Engineer: What surface does this nanobody cover?

Analyst: A mostly helical patch on a bacterial DUF86 domain-containing protein, with hydrophobic side chains lying beside acidic ones. The structures and binding effects discussed here all come from computation, not measurement.

Engineer: The target sequence is: MKDDLTRLKHIRDAARQALEFVSNKERQDLNENKMLSLALVRLIEIMGEAAKHISESCQNKYSRIPWRQIMGMRNRLIHAYFDVDLDIIWKVVTQDLDSLLLEVELAIEDLKDQDT

The starting binder, numbered sequentially rather than by an antibody scheme, is: EVQLVESGGGLVQPGGSLRLSCAASGFTFSRYGMSWVRQAPGKGLEWVSYIIARGGRTNYADSVKGRFTISRDNSKNTLYLQMNSLRAEDTASYYCARKGLLFGGLDVWGQGTLVTVSS

Predicted complex (target, then binder):
Amino acid sequence: MKDDLTRLKHIRDAARQALEFVSNKERQDLNENKMLSLALVRLIEIMGEAAKHISESCQNKYSRIPWRQIMGMRNRLIHAYFDVDLDIIWKVVTQDLDSLLLEVELAIEDLKDQDT
Amino acid sequence: EVQLVESGGGLVQPGGSLRLSCAASGFTFSRYGMSWVRQAPGKGLEWVSYIIARGGRTNYADSVKGRFTISRDNSKNTLYLQMNSLRAEDTASYYCARKGLLFGGLDVWGQGTLVTVSS
């Protein structure tokens, strides 16, 4: 579906923004800056929602991308009633998103050459 | 086919320095974040440090902050750990390991290299 490229770009842009928001931060900043932690949660939600709308054929073509985990990220961050796991948020953004972003960027470039 | 091979371990005096290397083969090294993990004799595994695929962001365990520096050279498929101001409690086998994507654990490990810090 032509919307696959658009959805991939949404994932890319959300991941880039999350990485930028933490670029000069430390783990403890999440304790003290609720605006930052809420923004990171929202960006993760955007990535999950975009992934849900990517076609099965695109998911199969770029199967190195962990689609199910992207779609479920929010649920792993929120345990109960507004209780957000700041350690998991920090780990995802600082240790997982860079490699995910690389794979998504490669998929975007591949689709630009052939998808219509 | 996928391999990680550590080198550079040995005996060093307290306060000394040592540099570990980890040669990667069989995969696209530049697409994976990497970790160092250590295991002291008779103890469990302790995560030491992490570096993202592109090399710009690093993280350290509190026990090594300010003393150890993780780095990588993607053109040489090599991960490094510079260890300064070594202490007896740094004595361990040091392993390099590849980080799997999103919520993935450490999915490929080297055989380890022994570092002994002793007078």

How does the first round, R31K/G33N, fare?

Analyst: It is computed to be strongly unfavorable. In CDR1, binder R31 forms a salt bridge with target E103 near the like-charged R64, while binder G33 grazes target S99. The variant has no reliable pose, so its contacts are unknown.

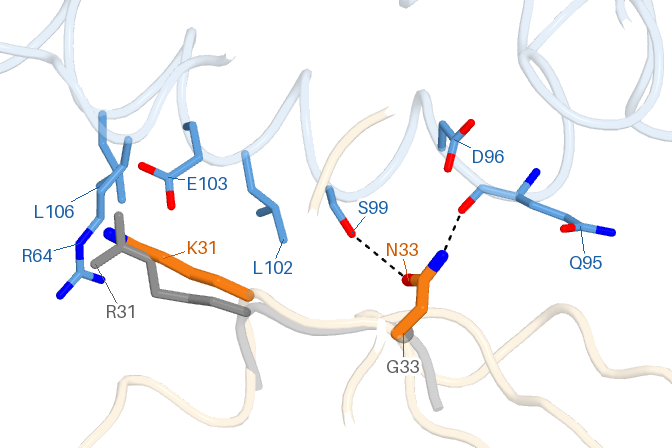
R31K/G33N near target R64, S99 and E103, with old side chains gray, new ones orange and target residues blue. In every panel, a dashed line is a polar contact in that particular model; the discussion ignores those that don't recur across predictions.

Engineer: What about R31K/R57D?

Analyst: That pair is computed to be neutral. Lysine trades the salt bridge for a backbone hydrogen bond with target S99 and packing against target L102. In CDR2, aspartate gives up arginine's contact with target T94 and only brushes W90. Since lysine is tolerated here, G33N seems the likelier problem earlier.

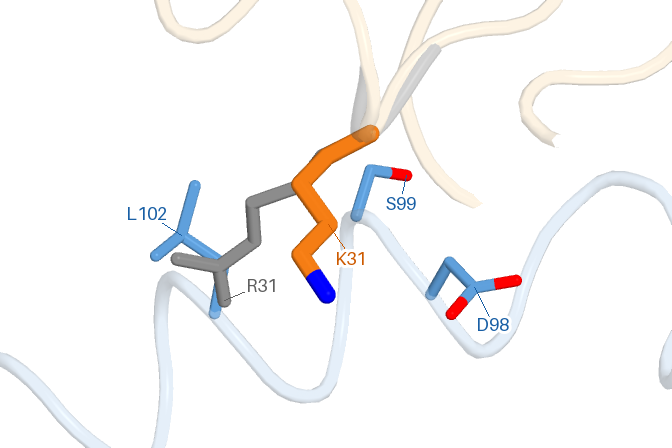
R31K near target D98, S99 and L102, with the old binder overlaid on the new pose.

Engineer: And G33M/F103L?

Analyst: No real difference is computed. Methionine reaches target Q95. In CDR3, phenylalanine lies against target Q69, M73, R76 and V92; leucine keeps the latter two and adds I88 and K91. Binder Y50 loses its hydrogen bond to the target's Q95 backbone, so gains and losses may cancel.

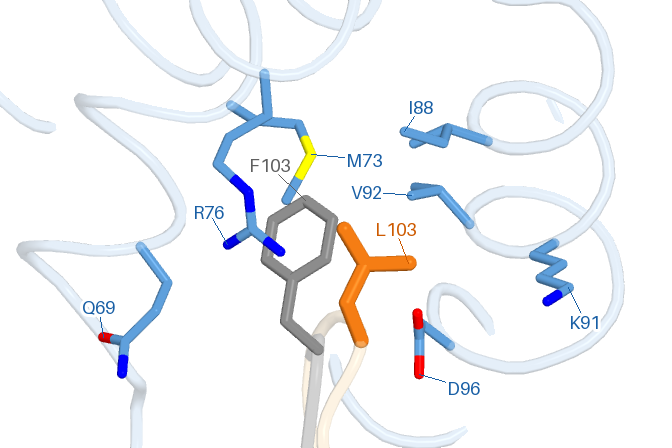
F103L among target Q69, M73, R76, I88, K91 and V92.

Engineer: What does R54Y/L101N do?

Analyst: It is computed to be highly unfavorable, leaving no dependable pose. Binder R54 makes salt bridges with target D98 and E105, and binder L101 rests on target P66 and S99. Losing either the charge or the hydrophobic contact could be responsible.

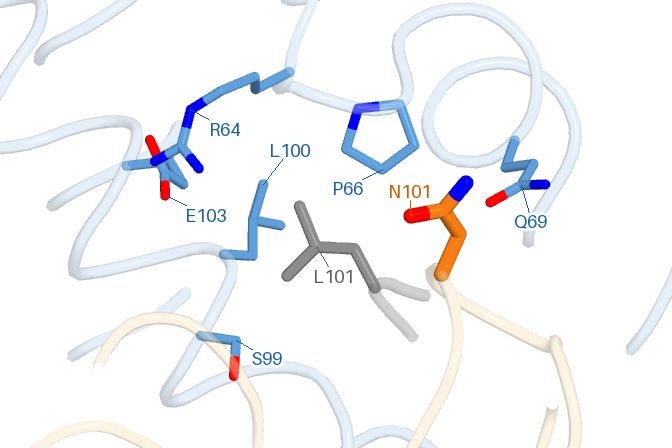
L101N near target P66, S99 and L100.

Engineer: How about Y50W/I52T, in CDR2?

Analyst: This is computed to be favorable and becomes the best design so far. Tryptophan lacks tyrosine's hydrogen bond but spreads across target T94 as well as Q95. Threonine keeps isoleucine's contact with target D98, to which binder A53 gains a backbone hydrogen bond. A broader ring and a more polar neighbor for the aspartate may both help.

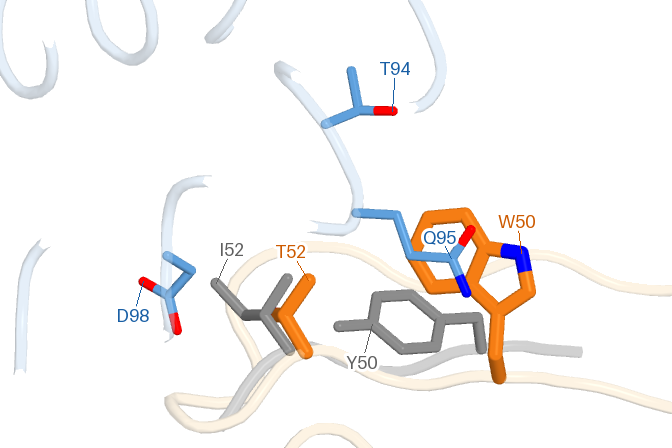
Y50W/I52T against target T94, Q95 and D98.

Engineer: On that new base, R54N/L102H?

Analyst: The computed effect is very unfavorable, and the binder cannot be placed with confidence. Besides removing the arginine's salt bridges, this replaces binder L102, which nestles among target P66, Q69, I70, M73, V92 and D96. That largely nonpolar pocket probably suits histidine poorly.

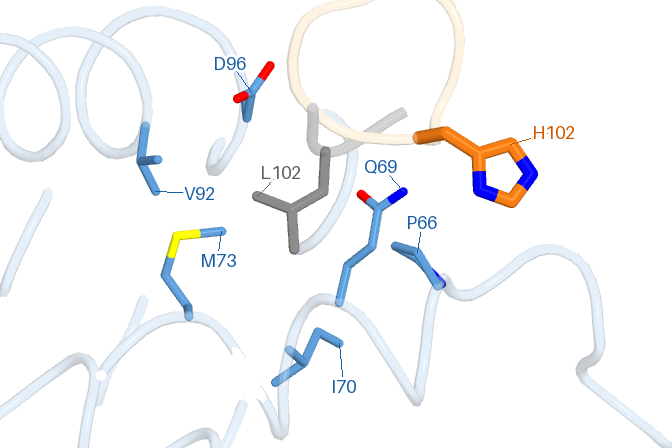
L102H among target P66, I70, M73 and V92.

Engineer: What happens with R54Q/L101I?

Analyst: It is computed to be unfavorable. Glutamine retains a backbone hydrogen bond to target D98 but loses both salt bridges and the packing on target D98 and L102. Isoleucine holds target P66 and S99 and adds L100 and E103, making the missing arginine the likelier cause.

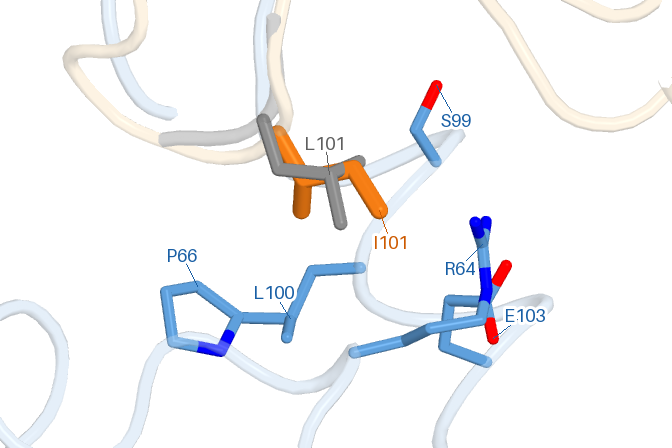
L101I near target P66, S99, L100 and E103.

Engineer: And L101G/L102N?

Analyst: Strongly unfavorable, by computation, with no trustworthy pose. Glycine removes the side chain covering target P66, and asparagine offers an amide to the pocket by target I70. Both plausibly cost hydrophobic burial.

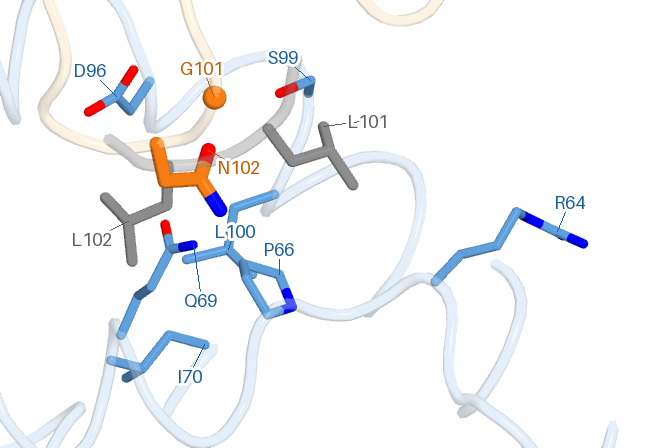
L101G/L102N near target P66, Q69 and I70.

Engineer: Where does W50Y/T52Y land?

Analyst: It is computed to be about even, so W50 and T52 stay in the binder. Tyrosine at 50 leaves target T94 but hydrogen-bonds to D98 and the Q95 backbone, while tyrosine at 52 adds target L19. Binder R54 loses its hydrogen bond and salt bridge to target D98, perhaps offsetting those gains.

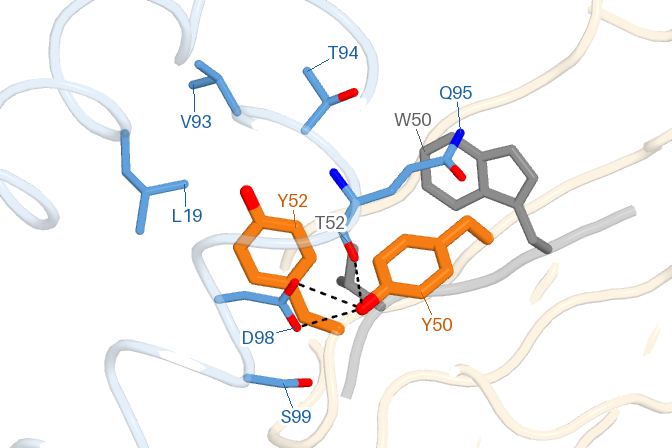
W50Y/T52Y near target L19, T94, Q95 and D98.

Engineer: What of K99Y/L101A?

Analyst: These changes are computed to be markedly unfavorable, and no pose is convincing. Binder K99 lies along target Q95 and forms a salt bridge with D96, which tyrosine cannot do. Alanine also has less to offer target P66 than leucine does.

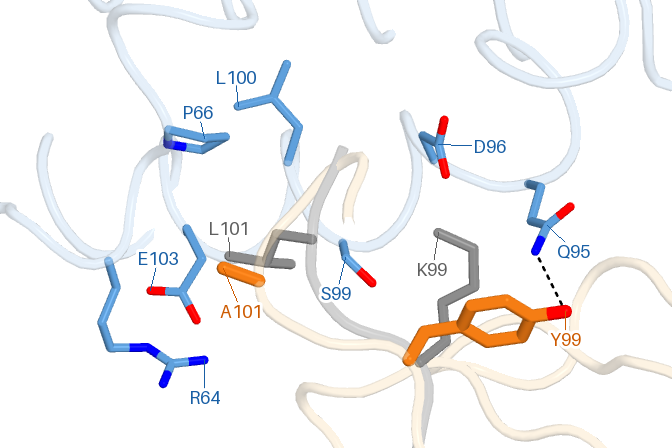
K99Y/L101A near target P66, Q95, D96 and S99.

Engineer: How does L101D/L102K compare?

Analyst: It is computed to be far less favorable, again without a reliable pose. Charges replace the two leucines that cover target P66 and I70, and stripping water from them to bury them there would probably be costly.

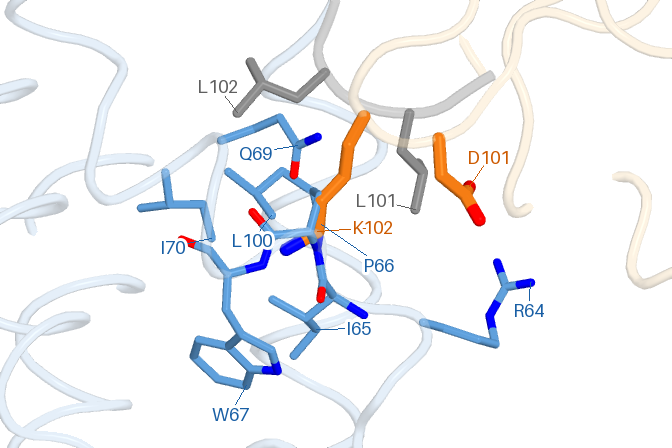
L101D/L102K near target P66, Q69 and I70, with the variant overlaid on the earlier design's pose.

Engineer: And T52F/F103L?

Analyst: The pair is computed to be unfavorable. Phenylalanine at 52 adds target L19 to the D98 contact, while leucine keeps target M73, R76 and V92 but leaves Q69. Binder R31 loses a backbone hydrogen bond to target S99. Similar changes appeared in neutral rounds, so the contacts don't settle the cause.

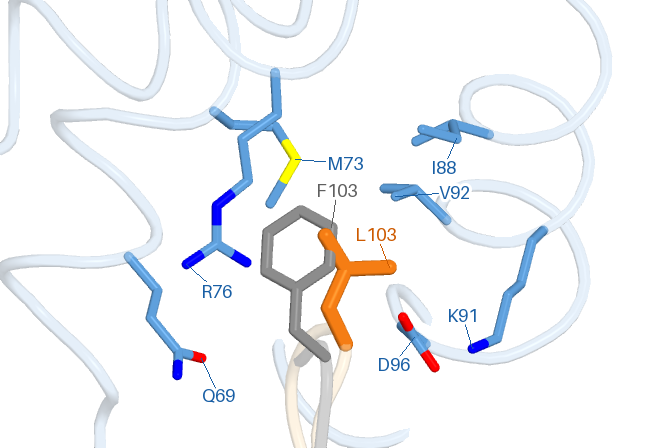
F103L near target Q69, M73, R76 and V92.

Engineer: What comes of A53H/K99Y?

Analyst: A strongly unfavorable result is computed, with no credible pose. Histidine may crowd the spot where binder A53 makes its backbone hydrogen bond to target D98. Both rounds containing K99Y lose the pose, suggesting the salt bridge to target D96 matters, though neither isolates it.

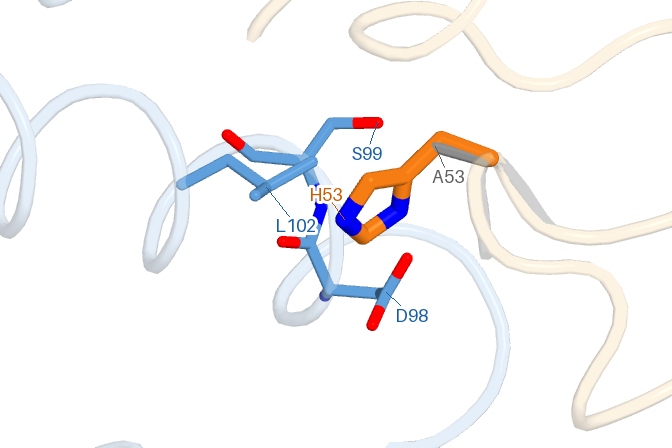
A53H near target D98, S99 and L102, with the variant overlaid on the earlier design's pose.

Engineer: How about S30R/F103Y?

Analyst: That is computed to be unfavorable. Arginine, like serine, only skims target L102, and tyrosine keeps phenylalanine's contacts with target Q69, M73, R76, V92 and D96. The contacts don't explain the decline.

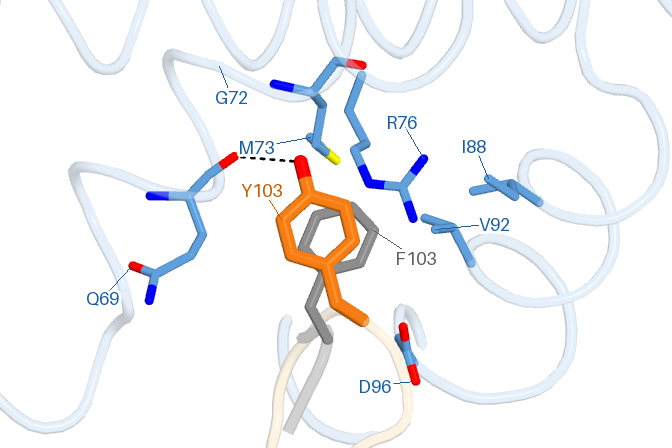
F103Y near target Q69, M73, R76 and V92.

Engineer: What about G33L/G100Q?

Analyst: Computed to be favorable, this becomes the best design so far. Leucine packs against target Q95, where glycine only grazed S99, and glutamine lightly touches target D96, where glycine had no lasting contact. Binder L101 gains target L100, and a backbone hydrogen bond to target D96 shifts from binder F103 to binder L102. The new side chains may fill gaps or steady the loops.

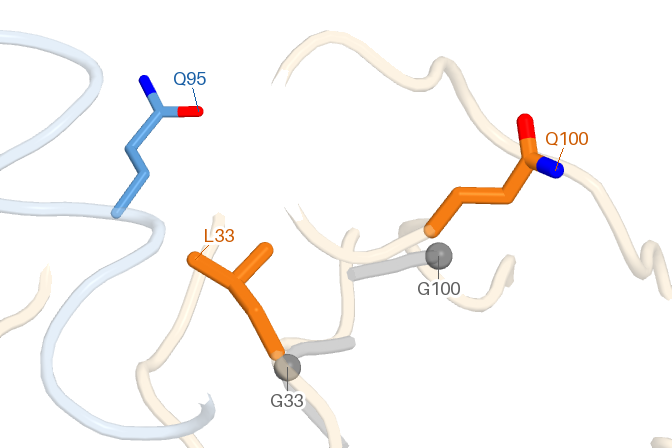
G33L/G100Q beside target Q95.

Engineer: From there, L33G/A53V?

Analyst: It is computed to be unfavorable. Valine presses on target D98, S99 and L102, more than alanine's light touch, but glycine gives up target Q95. Binder R31 and R54 also lose backbone hydrogen bonds. Either the vacated space or crowding by valine could explain it.

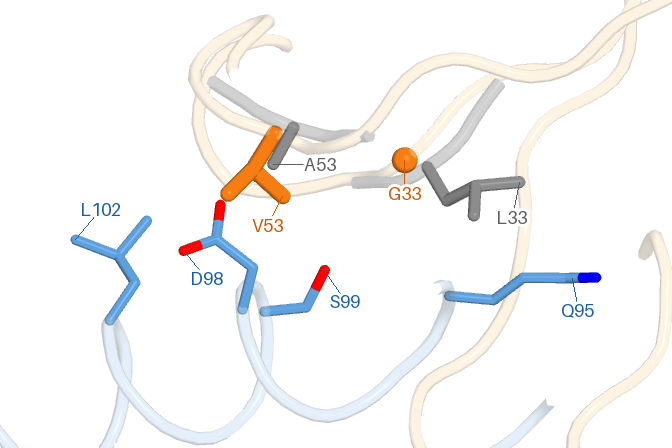
L33G/A53V near target Q95, D98, S99 and L102.

Engineer: And Y32S/F103Q?

Analyst: The changes are computed to be favorable and are kept. Serine brushes target S99, as tyrosine did, but no longer R64. Glutamine holds only target Q69, leaving M73, R76 and V92, and binder R54 loses its salt bridge to target E105. With contacts only lost, they don't account for the gain.

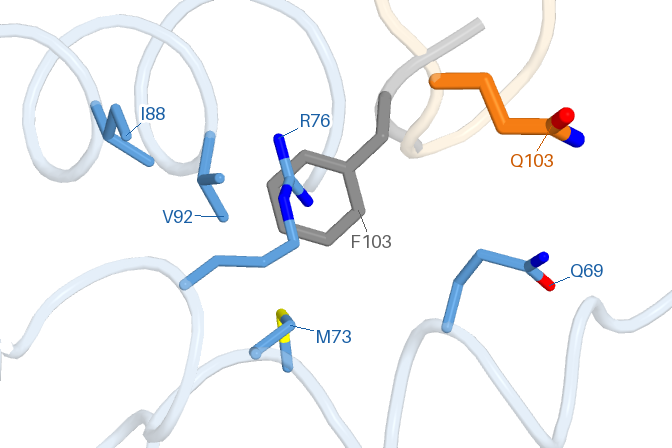
F103Q near target Q69, M73, R76 and V92.

Engineer: Which design is best overall?

Analyst: The one carrying Y32S/G33L/Y50W/I52T/G100Q/F103Q. It is computed to be far more favorable than the start, with a confidently predicted interface. Its sequence is: EVQLVESGGGLVQPGGSLRLSCAASGFTFSRSLMSWVRQAPGKGLEWVSWITARGGRTNYADSVKGRFTISRDNSKNTLYLQMNSLRAEDTASYYCARKQLLQGGLDVWGQGTLVTVSS

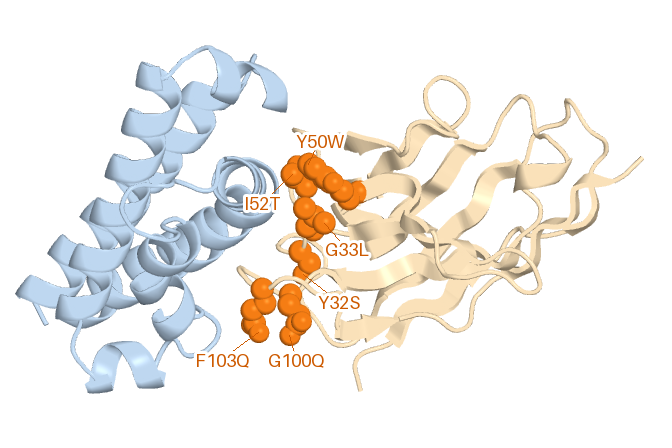
The final complex, with the target pale blue, the binder pale orange and side chains that differ from the start as orange spheres.

Engineer: So what does this target want from a binder?

Analyst: The predictions favor hydrophobic side chains at binder 101 and 102, here leucines, covering target P66 and the pocket by I70, M73 and V92. They favor positive charges facing the acidic residues: binder K99 with target D96, and binder R54 with target D98. Binder R31 pairs with target E103, though lysine seems tolerated.

Around target T94 and Q95, they favor an aromatic ring at binder 50 and leucine at 33, with threonine at 52 and a small residue at 53 beside target D98. Binder 103 needs no ring, and the best design has glutamine there and at 100, with serine at 32.

They disfavor polar, charged or tiny replacements for the two CDR3 leucines, and losing the charge at binder 54 or 99. Because every change came paired, these preferences for single positions remain inferences.